Side-chain edits in a minibinder directed at a bacterial RES domain-containing protein

The binding site on this bacterial RES domain-containing protein poses a problem of mixed chemistry. A short helix presents leucines and a histidine, while the surrounding loops carry arginines, prolines, another histidine and accessible backbone groups. A binder has to cover the nonpolar surface without depriving the neighbouring polar groups of hydrogen-bond partners. All structures and outcomes described here are predictions from a structural model, plausible but untested by experiment.

Target sequence: MIAYRLADARHPIFDPTGALLHGGRWNSPGSRIIYAAETYAGALLEILVHANLGAIPRNQRAVRIDIPEQVSLETVLPEQVEQWDAEDMTASRAFGDAWIASRRTAVLRVPSVVTAGRECNVVIHADHPDFRWIRPGEPEPVIWDRRLFRRSSAR

Starting design, an 86-residue minibinder: QTLAELARDFEAFYREVERELSPEWRDLQRELDSIRREHDELRRNAERRAPRLTPAEIRGVRSYVRYYREELRDVMEEIRERRRRQ

A model of the two together, with the target as the first chain:
Amino acid sequence: MIAYRLADARHPIFDPTGALLHGGRWNSPGSRIIYAAETYAGALLEILVHANLGAIPRNQRAVRIDIPEQVSLETVLPEQVEQWDAEDMTASRAFGDAWIASRRTAVLRVPSVVTAGRECNVVIHADHPDFRWIRPGEPEPVIWDRRLFRRSSAR
Amino acid sequence: QTLAELARDFEAFYREVERELSPEWRDLQRELDSIRREHDELRRNAERRAPRLTPAEIRGVRSYVRYYREELRDVMEEIRERRRRQ
């Protein structure tokens, strides 16, 4: 499968340090995890929901992540984790931490909050043996449509 | 640069940005608060885990501290731009 990760180019993009130190929706701090989206548009939305200044996010780069067929993968349905979309992330983190500790699969497809579960994000276990086959492509500039940032008075 | 030196540089610049911020720019205040919170959380977690961090992970921590410093610079640029429009 193909996944997409967007990040500021001023730090490594295909790197688990952020999730290790901050955690994410599906992991508590302390695990080497890389987050991505299953679609490029989903990855754009993840950046946009955090754009507090209303300005075009600068210095964004995108990597296309190749997850070959031999990489172990499982999918979480919303009904398997009650309150998976809660702001406190308690239920999703409990599930993700158990998945990480089990080491049963390298990739977890999880429902995306920004798409109301219509699409998935991809949670990559960097300490799983299958991680060695997951390949990031070359970082590419992110091109933003300026209409995403227009104000009614700035038309 | 050591992590401690990077953290002191972040703190000094954070205070500079805070001094320049107009009270009416609540969106920038929220952004500044978010940057501070994320930086402080990252440092606390890194310090708690320091004995078990690999050299590569320590380099990653430094990279993130520099990144938060760059975010402060972005806020300062926005402050300066708004002042020019006034």

The starting design meets the target with its second and third helices. Binder residues L42, N45 and V61 gather around target L21, and binder tyrosines Y64, Y67 and Y68 lie along the stretch from target D8 to H22. Binder E70 and D74 form salt bridges with target R10, as binder E57 does with target R32. Every edit is to the binder, and each mutant is made from, and compared with, the best design so far.

1. After Y64T, the binder is predicted to hold the target far more loosely than the starting design does. Y64, on helix 3, rests against target H11, T17 and G18 and hydrogen-bonds to the G18 backbone. With threonine, the model cannot place the binder reliably, so no new contacts can be described. Threonine keeps a hydroxyl but lacks the ring and the reach of tyrosine, which presumably leaves this surface uncovered. The edit is dropped.

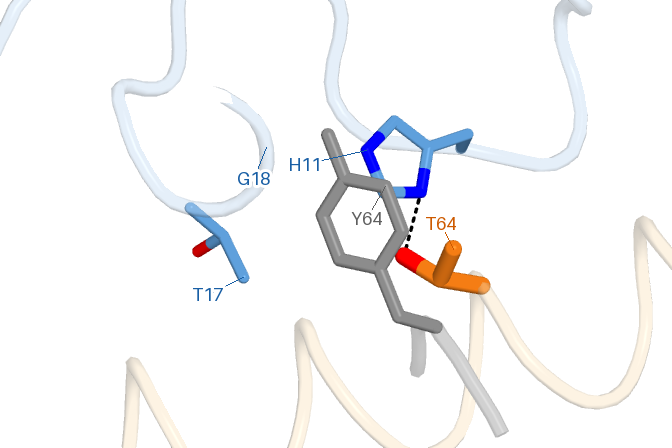
Y64T with target H11, T17 and G18, showing the old side chain in gray, the new one in orange and target residues in blue. Here and below, any dashes link polar atoms that lie close in one sampled model; the discussion ignores those that don't recur across predictions.

2. R49L probably improves binding, and by a large predicted margin. R49, on helix 2, lies against target P29 and G30 and hydrogen-bonds to the P29 backbone. Leucine keeps only the G30 contact, but binder N45 now touches target P29, and binder R52 gains a backbone hydrogen bond with target R32. A nonpolar side chain of medium length may sit on this loop more comfortably than a flexible, charged one, letting its neighbours settle against the target. R49L is carried forward.

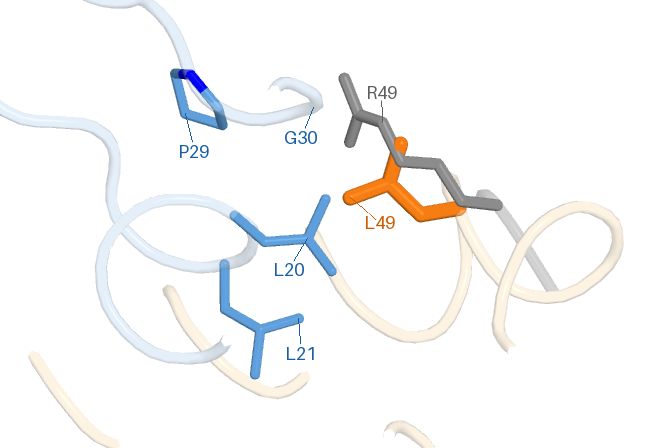
R49L with target L20, L21, P29 and G30.

3. Summed up briefly, the prediction for E41R together with Y64I is much worse. On helix 2, arginine at position 41 hydrogen-bonds to target H22, as the glutamate does. At position 64, the close contact of tyrosine with target H11, T17 and G18 gives way to an isoleucine that only grazes H11, T17 and L21. The edits are not separated here, although the Y64T mutant makes loss of the aromatic ring the likelier cause. Neither edit is kept.

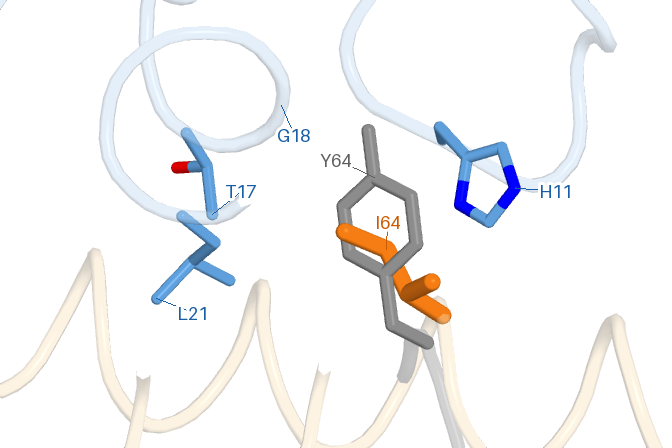
Y64I with target H11, T17, G18 and L21.

4. Predicted affinity for the E31S mutant stays about the same. E31, on helix 2, touches target N52 and hydrogen-bonds to it, whereas the shorter serine hardly reaches target N52 and L53. The hydrogen bond appears to be worth little, perhaps because water serves both partners equally well. The R49L mutant remains the best design so far.

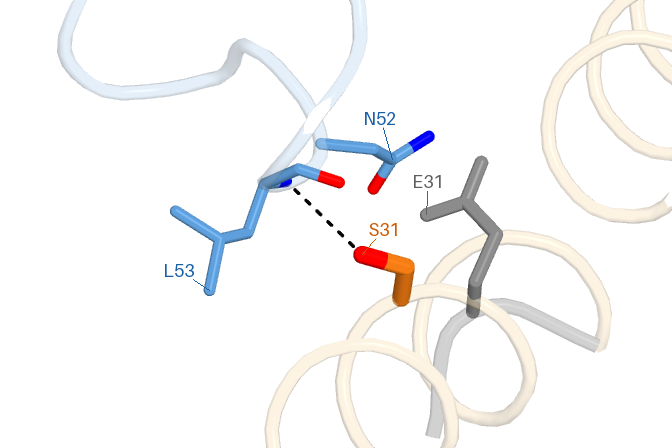
E31S with target N52 and L53.

5. The modelled affinity conferred by E31I roughly equals that of the best design so far. Isoleucine cannot make the side-chain hydrogen bond to target N52, but it sits against both N52 and L53 of the target. Charged, small polar and hydrophobic residues thus fare alike at position 31, suggesting that this part of the interface bears little load. The edit is not retained.

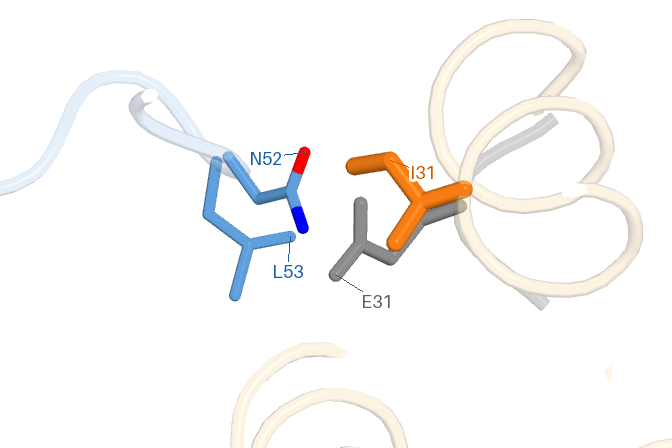
E31I with target N52 and L53.

6. D74E is predicted to leave binding essentially unchanged. In the best design so far, D74 on helix 3 forms a salt bridge with target R58, rather than with R10 as in the starting design. Glutamate, longer by a methylene, loses that bridge and only brushes target R10. An ion pair that changes partners so readily may be too mobile to contribute much. Aspartate stays.

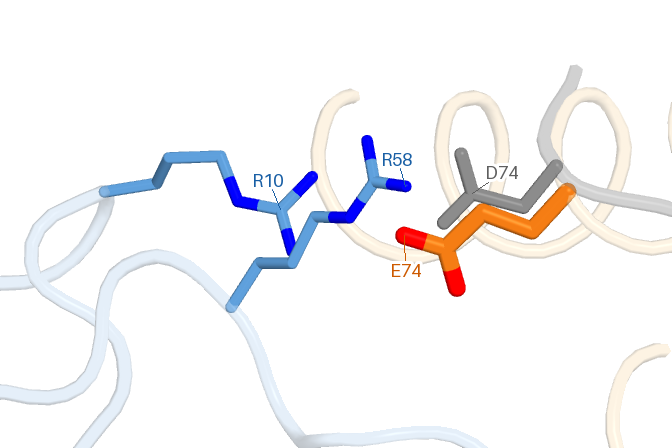
D74E with target R10 and R58.

7. After A46G, the binder is expected to hold the target about as tightly as the best design so far does. Alanine and glycine at this helix 2 position both make only marginal contact with target L21. Elsewhere, binder L53 comes to rest on target L20. Glycine usually destabilizes a helix, but neither that cost nor the added contact shows in the net result. Alanine is retained.

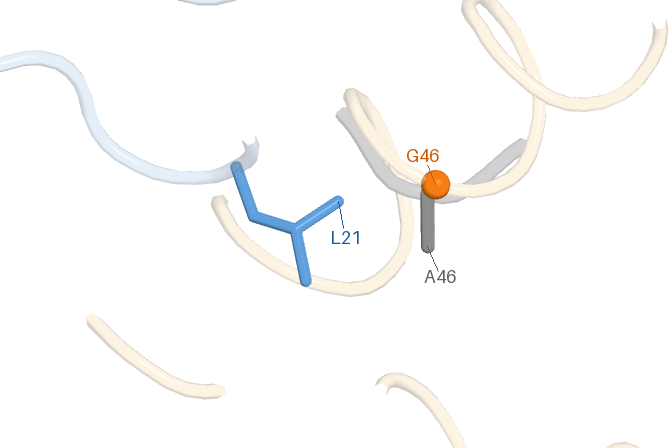
A46G with target L21.

8. N45V probably impairs binding, and the computed loss is large. N45, on helix 2, lies against target L21 and P29 and hydrogen-bonds to the L21 backbone. Valine touches the same residues but has no polar group to form that bond. Binder E41 also loses its hydrogen bond to target H22, and new contacts from binder Y64 to target L21 and H22 do not compensate. The likely penalty is covering a backbone polar group while removing its partner. The edit is rejected.

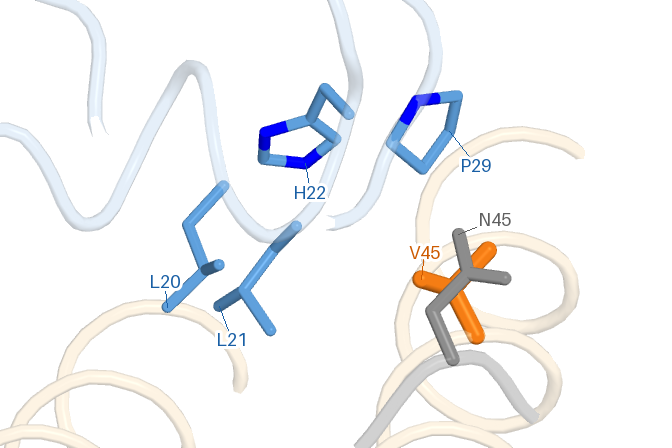
N45V with target L20, L21, H22 and P29.

9. In short, the modelled verdict on L49V is far worse. Leucine sits against target G30, which the shorter valine scarcely reaches. Binder R52 gains a hydrogen bond to the G30 backbone, but the bonds from binder E31 to target N52 and from binder E41 to target H22 are lost. Nonpolar character alone is evidently insufficient at position 49. The length of leucine may matter, as may its greater compatibility with a helix than β-branched valine. Leucine stays.

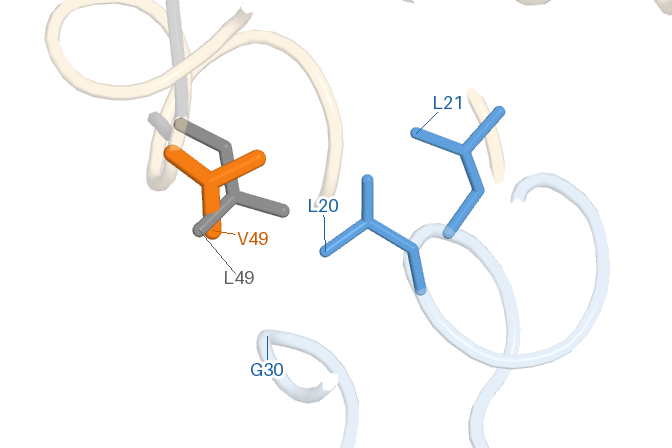
L49V with target L20, L21 and G30.

10. Predicted affinity for the mutant combining L49V and E78Q goes down sharply. Valine again all but loses contact with target G30, and the hydrogen bond from binder E41 to target H22 again disappears. On helix 3, E78 has no persistent target partner, and glutamine merely skims target L53. Because L49V alone gives a large loss, it suffices to explain this result, and E78Q offers no evident rescue. Both edits are dropped.

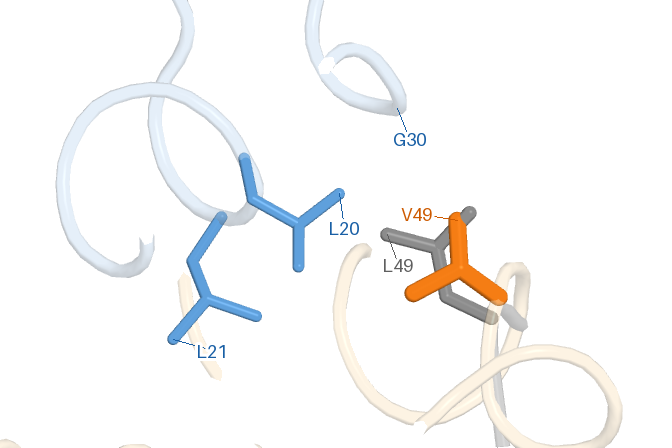
L49V, from the mutant that also carries E78Q, with target L20, L21 and G30.

11. The computed affinity conferred by N45S trails that of the best design so far. Serine preserves both the contact with target L21 and the hydrogen bond to its backbone, but it no longer touches target P29. The loss is clear, though smaller than with valine, which keeps the P29 contact and gives up the bond. Together these mutants suggest that the hydrogen bond matters most and that the extra reach of asparagine adds to it. Asparagine is retained.

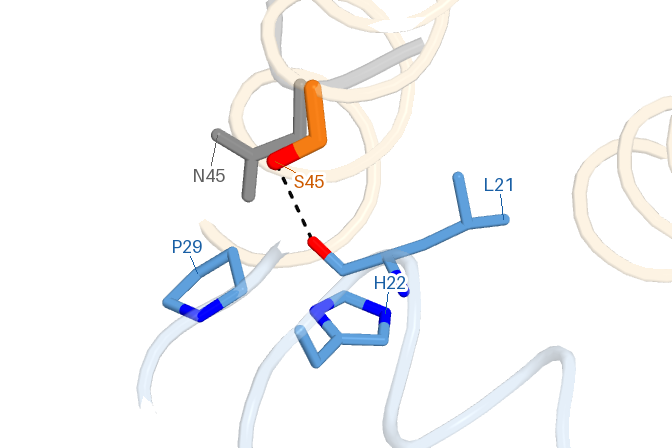
N45S with target L21, H22 and P29.

12. R85D leaves predicted binding about where it is. Neither residue makes a lasting target contact from this position near the end of helix 3. Even a charge reversal has little effect, presumably because the side chain is largely surrounded by solvent. The R49L mutant is still the best design so far.

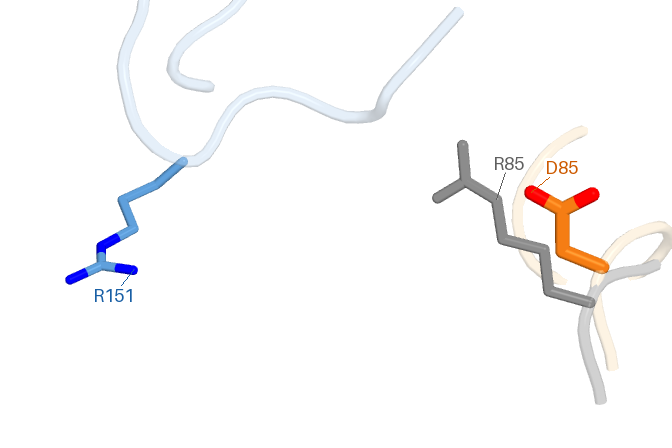
R85D with target R151.

13. After V61A and E71R together, the binder is predicted to hold the target more tightly than the best design so far does. Both positions lie on helix 3. V61 rests on target L21, whereas alanine only lightly touches target T17 and L21. E71 has no regular target contact, and arginine just reaches target R10. These contacts do not explain the gain, and neither edit can be credited alone. Both are carried forward with R49L.

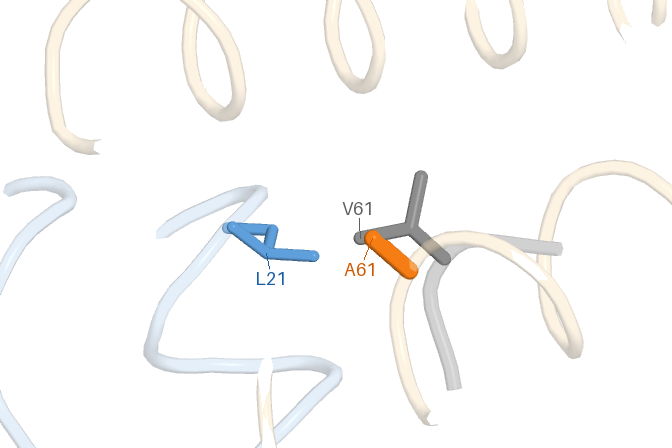
V61A with target L21.

14. E70S probably makes no difference to modelled binding. The helix 3 glutamate lies against target R10, without the salt bridge it forms in the starting design. Serine hydrogen-bonds to R10 instead, and binder L28 gains contact with target L53. The exchange seems roughly even, implying that a negative charge is not required here. The edit is not kept.

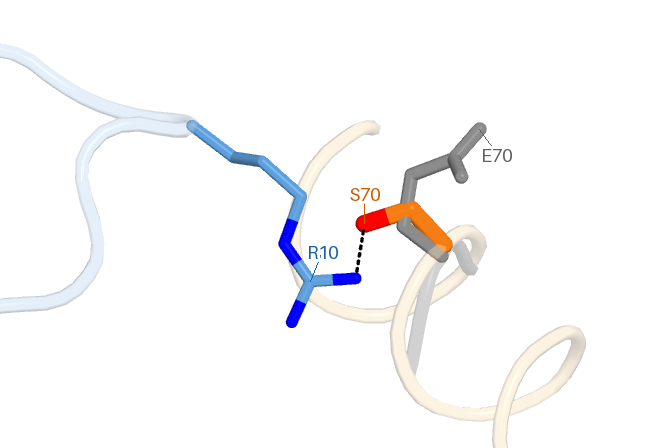
E70S with target R10.

15. In a word, the prediction for S63I is better. Serine at this helix 3 position makes only glancing contact with target R10 and H11, while isoleucine settles against H11. Although histidine is polar, its ring offers a surface for nonpolar packing. The larger side chain plausibly extends the cover that binder Y64 and Y67 already give this residue. S63I is carried forward.

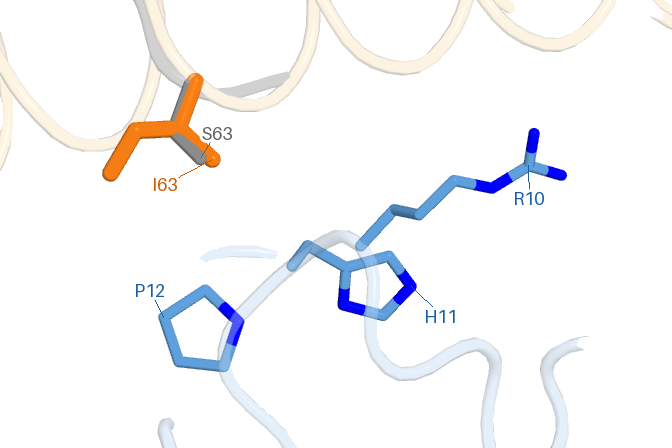
S63I with target R10, H11 and P12.

The best design overall carries R49L, V61A, S63I and E71R. It is predicted to bind far better than the starting design, and its interface is modelled with confidence.

Final sequence: QTLAELARDFEAFYREVERELSPEWRDLQRELDSIRREHDELRRNAERLAPRLTPAEIRGARIYVRYYRERLRDVMEEIRERRRRQ

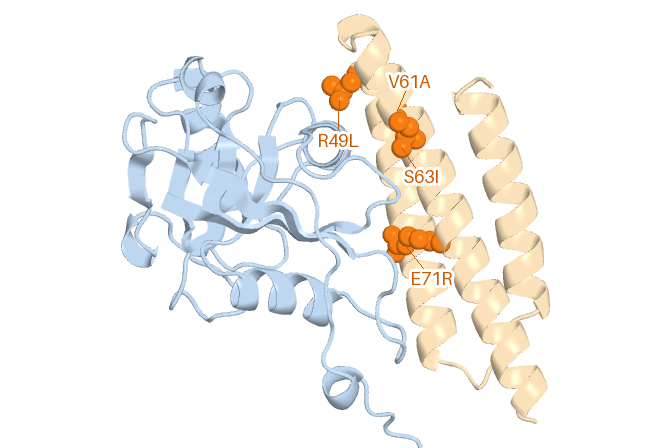
The whole final complex, with the target in pale blue, the binder in pale orange and side chains that differ from the start as orange spheres.

The predictions favor an interface carried by binder positions 45, 49 and 64. At 64 they favor tyrosine, whose ring covers target H11, T17 and G18 and which hydrogen-bonds to H11 in the final design. At 45 they favor asparagine, which both bonds to the backbone of target L21 and reaches target P29. At 49, leucine against target G30 is preferred to arginine or valine. Isoleucine at 63 adds useful packing against target H11, and alanine at 61 with arginine at 71 is favored as a pair.

Binder L42, E57, Y67 and Y68 contact the target in both the starting and final designs but are never varied, so their importance is untested. Positions 31, 46, 70, 74 and 85 tolerate the edits tried, even where a hydrogen bond or salt bridge is lost. The changes that the predictions advise against are replacing the ring at 64 with a smaller β-branched residue, shortening leucine 49 to valine, and depriving position 45 of its reach or, above all, of its hydrogen bond to the target backbone.